# Designing a nanobody against a Micrococcales head-to-tail stopper

This site on the head-to-tail stopper from Micrococcales poses a problem of mixed chemistry: nonpolar side chains lie among charged groups and exposed backbone. A binder has to cover such a surface while compensating the polar groups it takes out of water.

Target sequence: MSDELADFYVHTVTVETHQGTNGYGADVLEAPHILTPPDTGCFVERKRRLVRDKAGEQVVSETTVYTYRDAEPLFTVDSVVTIDGVASRVLTVAVSDSGGLELPDHIAVYLT

Starting nanobody: QVQLVETGGGLVQAGGSLRLSCAASGSLLGYAIMGWFRQAPGKEREFVATIQWSDDSTYYADSVKGRFTISRDNGKNMVYLQMHSLKPEDTAIYYCAALVWRNPKSLLFDAYWGQGTQVTVSS

This is the structural model for those sequences.
Amino acid sequence: MSDELADFYVHTVTVETHQGTNGYGADVLEAPHILTPPDTGCFVERKRRLVRDKAGEQVVSETTVYTYRDAEPLFTVDSVVTIDGVASRVLTVAVSDSGGLELPDHIAVYLT
Amino acid sequence: QVQLVETGGGLVQAGGSLRLSCAASGSLLGYAIMGWFRQAPGKEREFVATIQWSDDSTYYADSVKGRFTISRDNGKNMVYLQMHSLKPEDTAIYYCAALVWRNPKSLLFDAYWGQGTQVTVSS
């Protein structure tokens, strides 16, 4: 039984998970993790959206990554996501509403 | 309710060309992506090409880059796959597919698939 939404996860991204900042304000990033078909792909949508960051401020997101819910721990705020050689930062992550009984779980990762 | 109907399949000699069409019924509101997938006998269904509804950006499987072009007609709910330089390994059932927002506020998607159209490339 295929996950019909997973058939659309045809893009590859690289994520360097943000773990915090050190005492000098520098980002602490984990080693790159690759999400790539067929096992762990994602869907990249290039669409401007207004989203709220963790401080509650409205900011513009330029790109959204949709992927498996189990990938959520990789995408902390300020994680670096590279798509086609272009790095962006995670603004916020939304989890899909479970109102549909047969829909697969996924997340939306909003990038700068 | 979305329905997808493929046309344009057939028998073609290696090196030839075909153009597949996919007609989508229903409202265009909520479409995120449309595309083409294919399934050869004895193989898993594989991605061929997609086009994003928001900005018409396209993405291709490596095996078809430079030979296939996906496009759409905004006024007619149509998506096309122009295939050139066809090879016997392109033989497959080609499926039109769409990912459509059911409720963008809740991030819910519905996936729709056509019935497929056979493409056969003879050597």

Every verdict on binding comes from a prediction, with structures and outcomes alike computed rather than measured. Residues are numbered sequentially along each chain, not by an antibody scheme. All mutations are in the binder, and each trial is compared with the parent sequence, the best design up to that point.

1. Is the W101Y variant predicted to hold onto the target as well as before? Yes, and even better. In the binder's CDR3 loop, Trp101 rests against target Tyr66, whereas Tyr101 hydrogen-bonds to target Glu45 and Arg49. A hydroxyl that can both donate and accept hydrogen bonds probably suits these charged neighbours. W101Y joins the parent sequence.

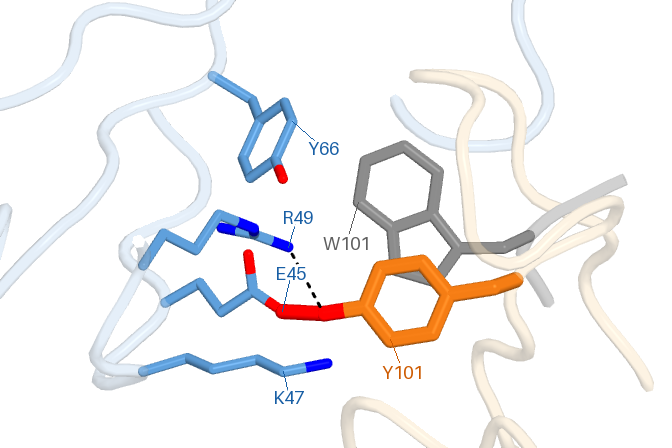
W101Y is shown with the old side chain in gray, the new one in orange, and target Glu45, Lys47, Arg49 and Tyr66 in blue. Throughout, dashed lines are the polar contacts of just the one model drawn; the discussion ignores those that don't recur across predictions.

2. How would you characterise the impact of L107V on the bound state? Its predicted stability is essentially unaltered. The shorter CDR3 side chain gives up contact with target Ala94, Ser96 and Ala108, while the backbone keeps its hydrogen bond to target His106. That side-chain packing appears dispensable, and the parent sequence stays.

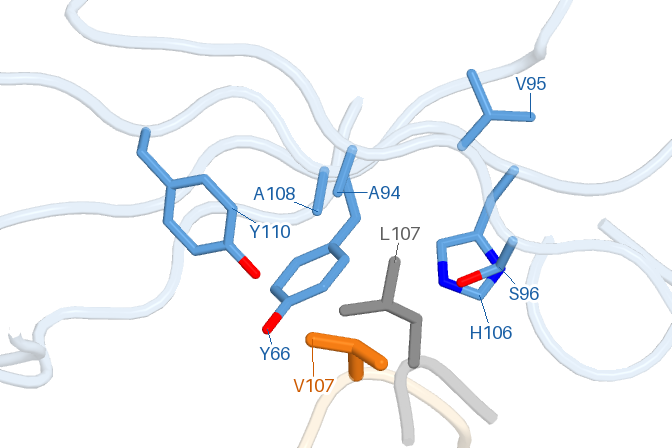
L107V is shown with target Ala94, Ser96, His106 and Ala108.

3. Can Q52G+D110H be regarded as beneficial for engagement of the target? No, it is predicted to be inconsequential. In CDR2, Gly52 loses glutamine's hydrogen bonds to the backbone of target Val44 and Arg46. In CDR3, His110 removes a negative charge near target Glu4. A loss and a gain may cancel, or neither may matter much. The pair is not kept.

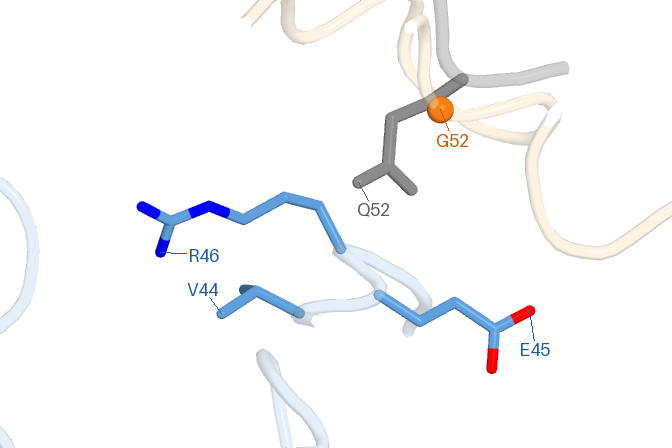
Q52G is shown with target Val44, Glu45 and Arg46.

4. Is the binder predicted to bind the target better with S54Y+D55E? No, about the same. In CDR2, Tyr54 gives up serine's hydrogen bond to the backbone of target Arg46, and either acid at position 55 only grazes that arginine. The bond seems inessential, and neither mutation is retained.

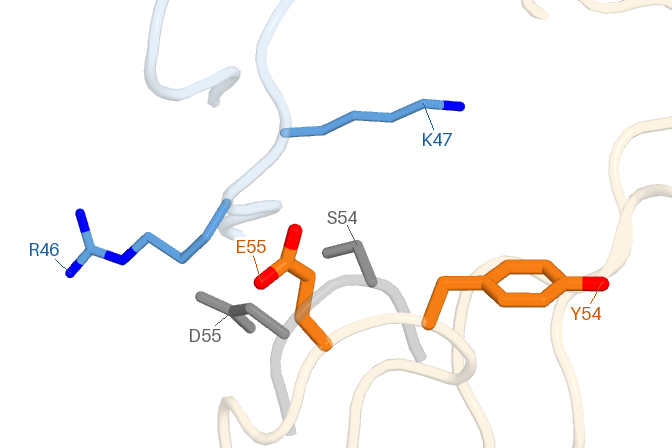
S54Y+D55E is shown with target Arg46 and Lys47.

5. Is the L99V variant expected to hold onto the target as well as before? Yes, just as well. Like leucine, valine at this CDR3 position nestles against target Leu5, Phe8 and Phe43. This hydrophobic patch apparently accepts a slightly smaller aliphatic group. With no gain, Leu99 stays.

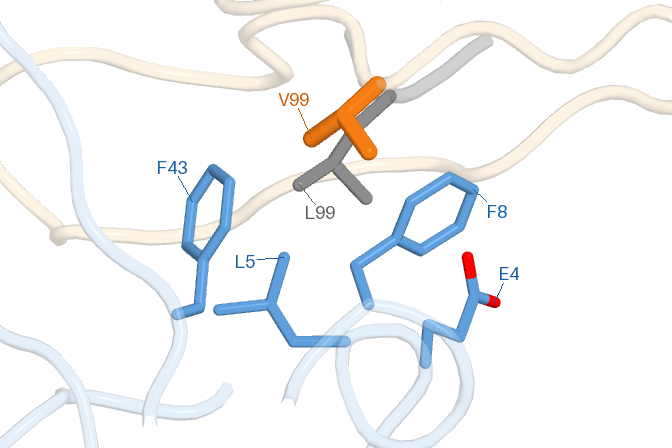
L99V is shown with target Leu5, Phe8 and Phe43.

6. What does F109A do to the bound state? It is predicted to destabilise it. Phe109 in CDR3 lies against target Leu5, Phe43 and Tyr66, while alanine only brushes target Leu5 and His106. A methyl group probably leaves too much nonpolar surface uncovered, and the mutation is dropped.

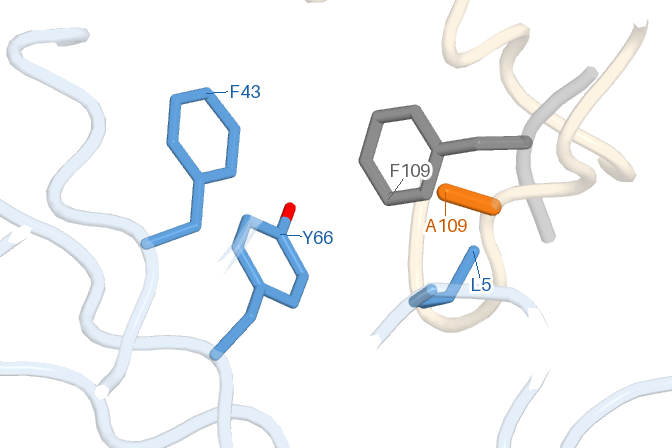
F109A is shown with target Leu5, Phe43 and Tyr66.

7. Can D110E be regarded as beneficial for engagement? No, its computed effect is negligible. Binder Asp110 sits near the similarly charged target Glu4, and glutamate keeps that charge while hardly contacting it. The parent sequence is unchanged.

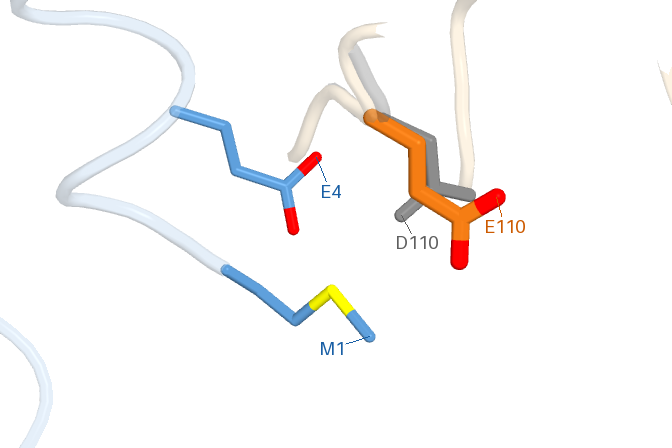
D110E is shown with target Met1 and Glu4.

8. Is binding predicted to be better with S54A+L99G? No, far worse, and the pair is discarded. The variant cannot be placed reliably on the target, so its contacts are unknown. Binder Ser54 had bonded to the backbone of target Arg46, and binder Leu99 had covered target Leu5, Phe8 and Phe43. Since trial 4 tolerates losing that bond, the missing leucine side chain is the likelier cause, though it is not isolated.

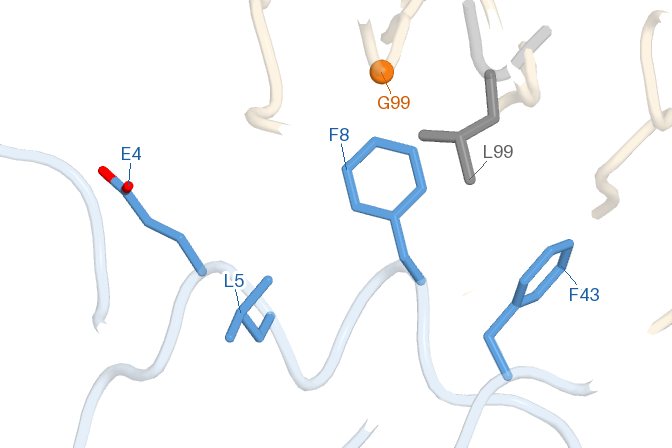
L99G is shown with target Leu5, Phe8 and Phe43.

9. Does the Q52F+A97T variant still hold onto the target as well as before? No, it is predicted to hold on less well. Binder Phe52 trades hydrogen bonds to the target backbone for packing against target His11, Phe43, Val44 and Glu45. In CDR3, Thr97 meets target Phe8 as alanine does. The new ring may cover backbone groups without bonding to them, or threonine may be too bulky or polar for its spot. Neither is kept.

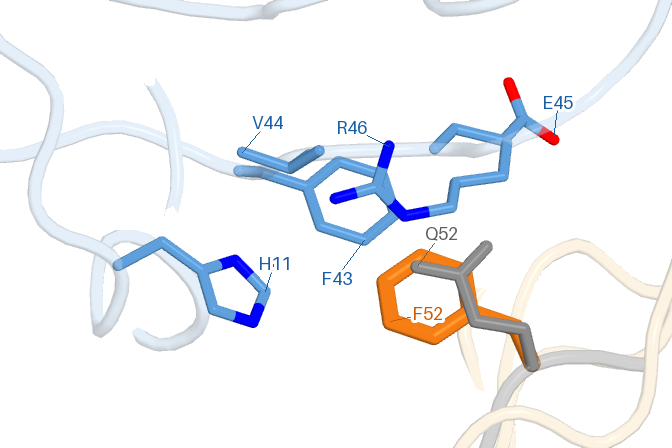
Q52F is shown with target His11, Phe43, Val44, Glu45 and Arg46.

10. How does L108S affect the bound state? Its modelled stability is about the same. Leu108 in CDR3 only skims target Leu103, while serine hydrogen-bonds to target Ser96. The new bond may merely replace one with water, and Leu108 remains.

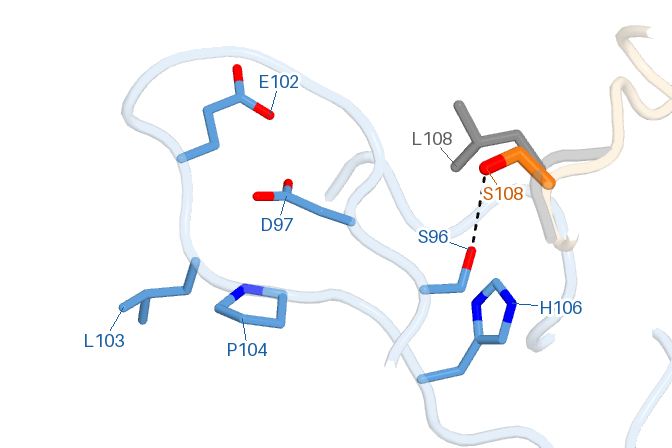
L108S is shown with target Ser96, Leu103, Pro104 and His106.

11. Can L108M be counted as a benefit? No, it is predicted to make no real difference. Flexible methionine exchanges the glancing contact with target Leu103 for packing against target Pro104. The position seems indifferent to polarity, and the parent sequence stands.

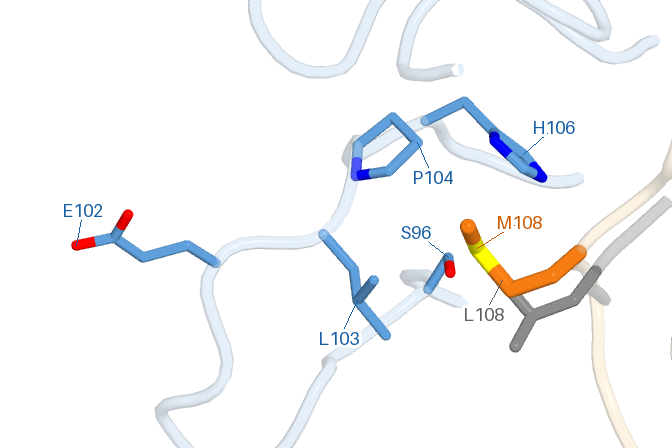
L108M is shown with target Leu103, Pro104 and His106.

12. Is the binder expected to bind better with L99F? No, far worse. No dependable model of the complex emerges, and the mutation is rejected. Leucine and valine both fit against target Leu5, Phe8 and Phe43, so a rigid aromatic ring is probably too large for the space.

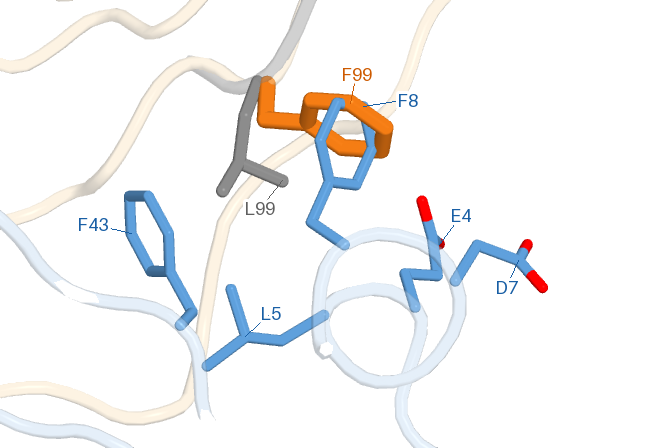
L99F is overlaid on the parent's pose, with target Leu5, Asp7, Phe8 and Phe43.

13. Is the D110N variant predicted to hold on as well as before? Yes, just as well. Asparagine removes the negative charge beside target Glu4 and makes little contact with it. Any repulsion there is apparently weak, and Asp110 stays in the binder.

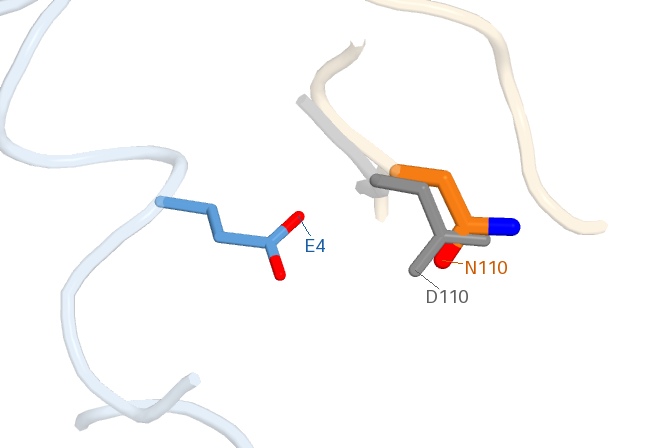
D110N is shown with target Glu4.

14. How would you characterise the impact of I33V+F109L on the bound state? It is predicted to be greatly stabilised. Val33 in CDR1 keeps isoleucine's contacts with target Phe8 and Phe43. Binder Leu109 still covers target Leu5, Phe43 and Tyr66, and its backbone gains a hydrogen bond to target His106. Binder Thr50 also reaches target Phe8. Slightly smaller hydrophobic groups may let the surfaces settle together, though neither mutation can be credited alone. Both join the parent sequence.

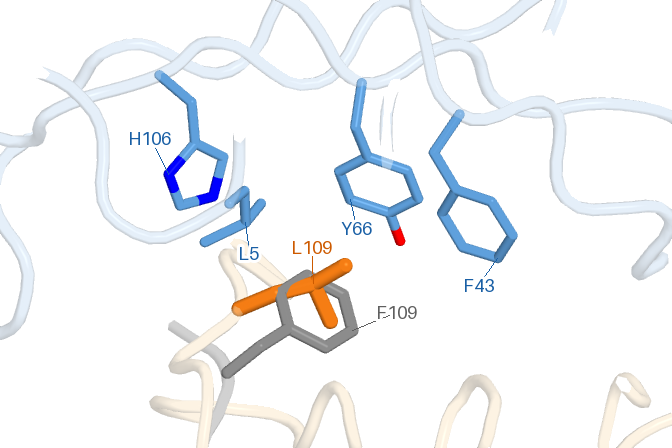
F109L is shown with target Leu5, Phe43, Tyr66 and His106.

15. Can S54E+L99I be regarded as beneficial for engagement? No, it is predicted to be highly detrimental. Binder Glu54 stays against target Lys47 but loses serine's bond to the target backbone. Binder Ile99 touches the same hydrophobic patch as leucine, yet the bond from binder Leu109 to target His106 disappears. Isoleucine's shape might shift CDR3, but similarly branched valine is tolerated in the earlier parent, and the contacts do not fully explain so large a loss. Both mutations are dropped.

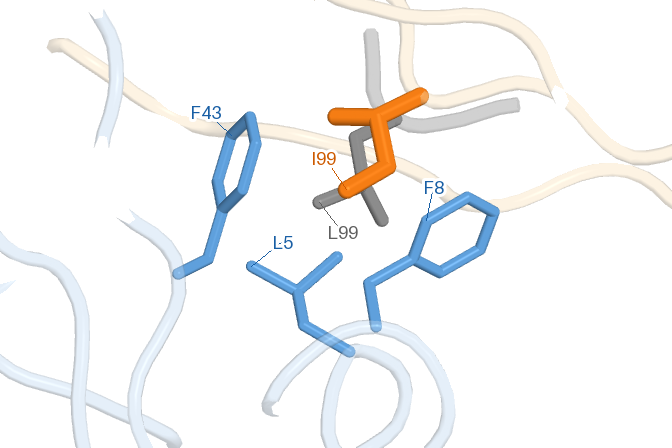
L99I is shown with target Leu5, Phe8 and Phe43.

16. Is predicted binding better with L107E+D110R? No, about the same. Binder Leu107 now lies against target Arg49, and glutamate adds a salt bridge there, while binder Arg110 forms one with target Glu4. However, binder Tyr101 loses its hydrogen bond to target Arg49. That loss and the cost of stripping water from charges may offset the gains. The pair is not adopted.

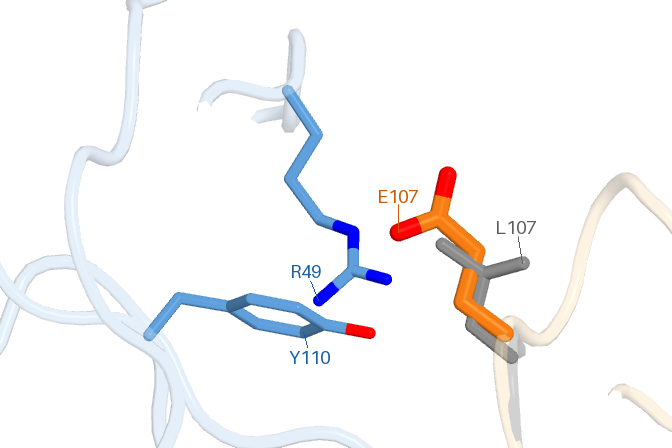
L107E is shown with target Arg49 and Tyr110.

17. Does the A98D+D110S variant hold onto the target as well as before? No, it is predicted to hold on far less well, and its placement is too uncertain to read contacts from. In the parent, Ala98 of CDR3 lightly touches target Phe8, and binder Asp110 lies near target Glu4. Position 110 tolerates other changes, so the likelier problem is a charge at 98, beside the hydrophobic patch. Both mutations are discarded.

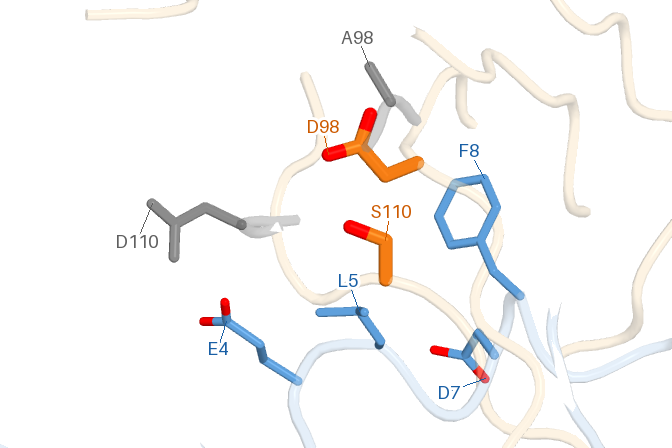
A98D+D110S is overlaid on the parent's pose, with target Glu4, Leu5, Asp7 and Phe8.

18. What impact does N103G+L108Q have on the bound state? Its computed stability is practically unaltered. In CDR3, Gly103 loses only faint contacts with target Asp97 and Gly99, while Gln108 swaps packing against target Pro104 and His106 for a hydrogen bond to target Ser96. The exchange looks even, and the parent sequence stays.

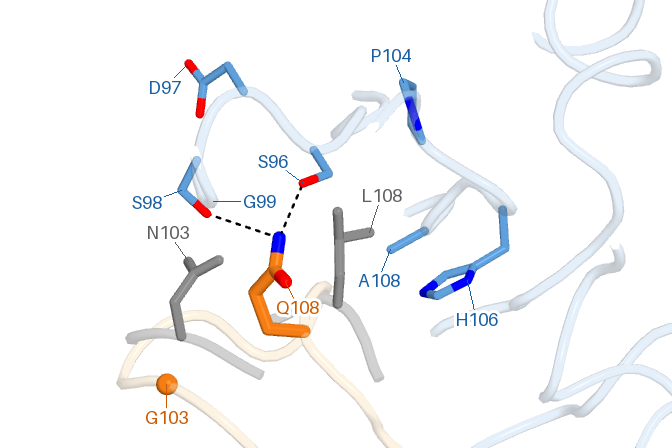
N103G+L108Q is shown with target Ser96, Asp97, Gly99, Pro104 and His106.

19. Is S54D+L109H beneficial for engagement of the target? No, it is predicted to be strongly detrimental. Binder Asp54 replaces serine's bond to the target backbone with a salt bridge to target Lys47. Binder His109 keeps contact with target Tyr66 but loses target Leu5, Phe43 and the bond to His106. A polar ring probably suits this patch poorly, although an acid at 54 also features in the loss in trial 15. Neither mutation is kept.

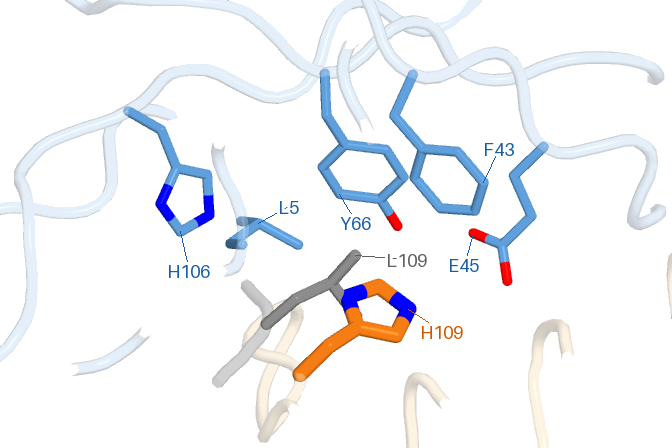
L109H is shown with target Leu5, Phe43, Tyr66 and His106.

The best design overall is I33V+W101Y+F109L. It is predicted to bind far better than the starting nanobody, and its interface is modelled with confidence.

Final sequence: QVQLVETGGGLVQAGGSLRLSCAASGSLLGYAVMGWFRQAPGKEREFVATIQWSDDSTYYADSVKGRFTISRDNGKNMVYLQMHSLKPEDTAIYYCAALVYRNPKSLLLDAYWGQGTQVTVSS

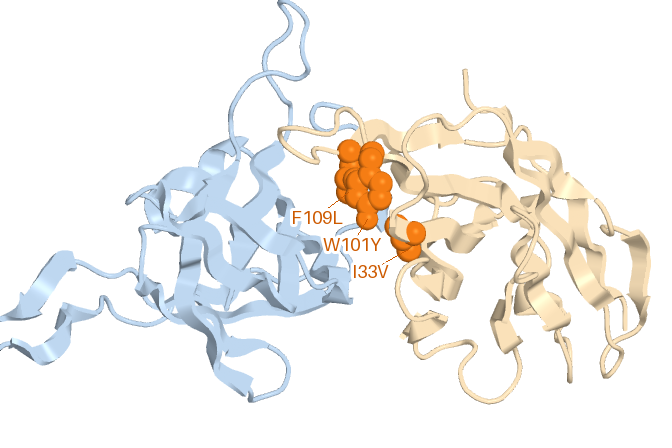
The whole final complex is shown with the target in pale blue, the binder in pale orange, and the side chains changed by I33V+W101Y+F109L as orange spheres.

The predictions favour a binder that covers target Leu5, Phe8, Phe43 and Tyr66 with medium-sized nonpolar side chains: Val33 together with Leu109, and leucine at 99, where valine is also tolerated. Beside that patch, they favour binder Tyr101, whose hydroxyl can bond to target Glu45, Lys47 and Arg49. The nanobody framework adds Phe37 against target Phe8 and a salt bridge from its Arg45 to target Asp7, though no trial tests these.

The predictions disfavour phenylalanine at binder position 99 and alanine at 109. On the weaker evidence of paired mutations, they also warn against glycine or isoleucine at 99, histidine at 109, acids at 54 or 98, and Q52F+A97T. Binder positions 107, 108 and 110 accept varied side chains, but extra hydrogen bonds or salt bridges there bring no predicted gain.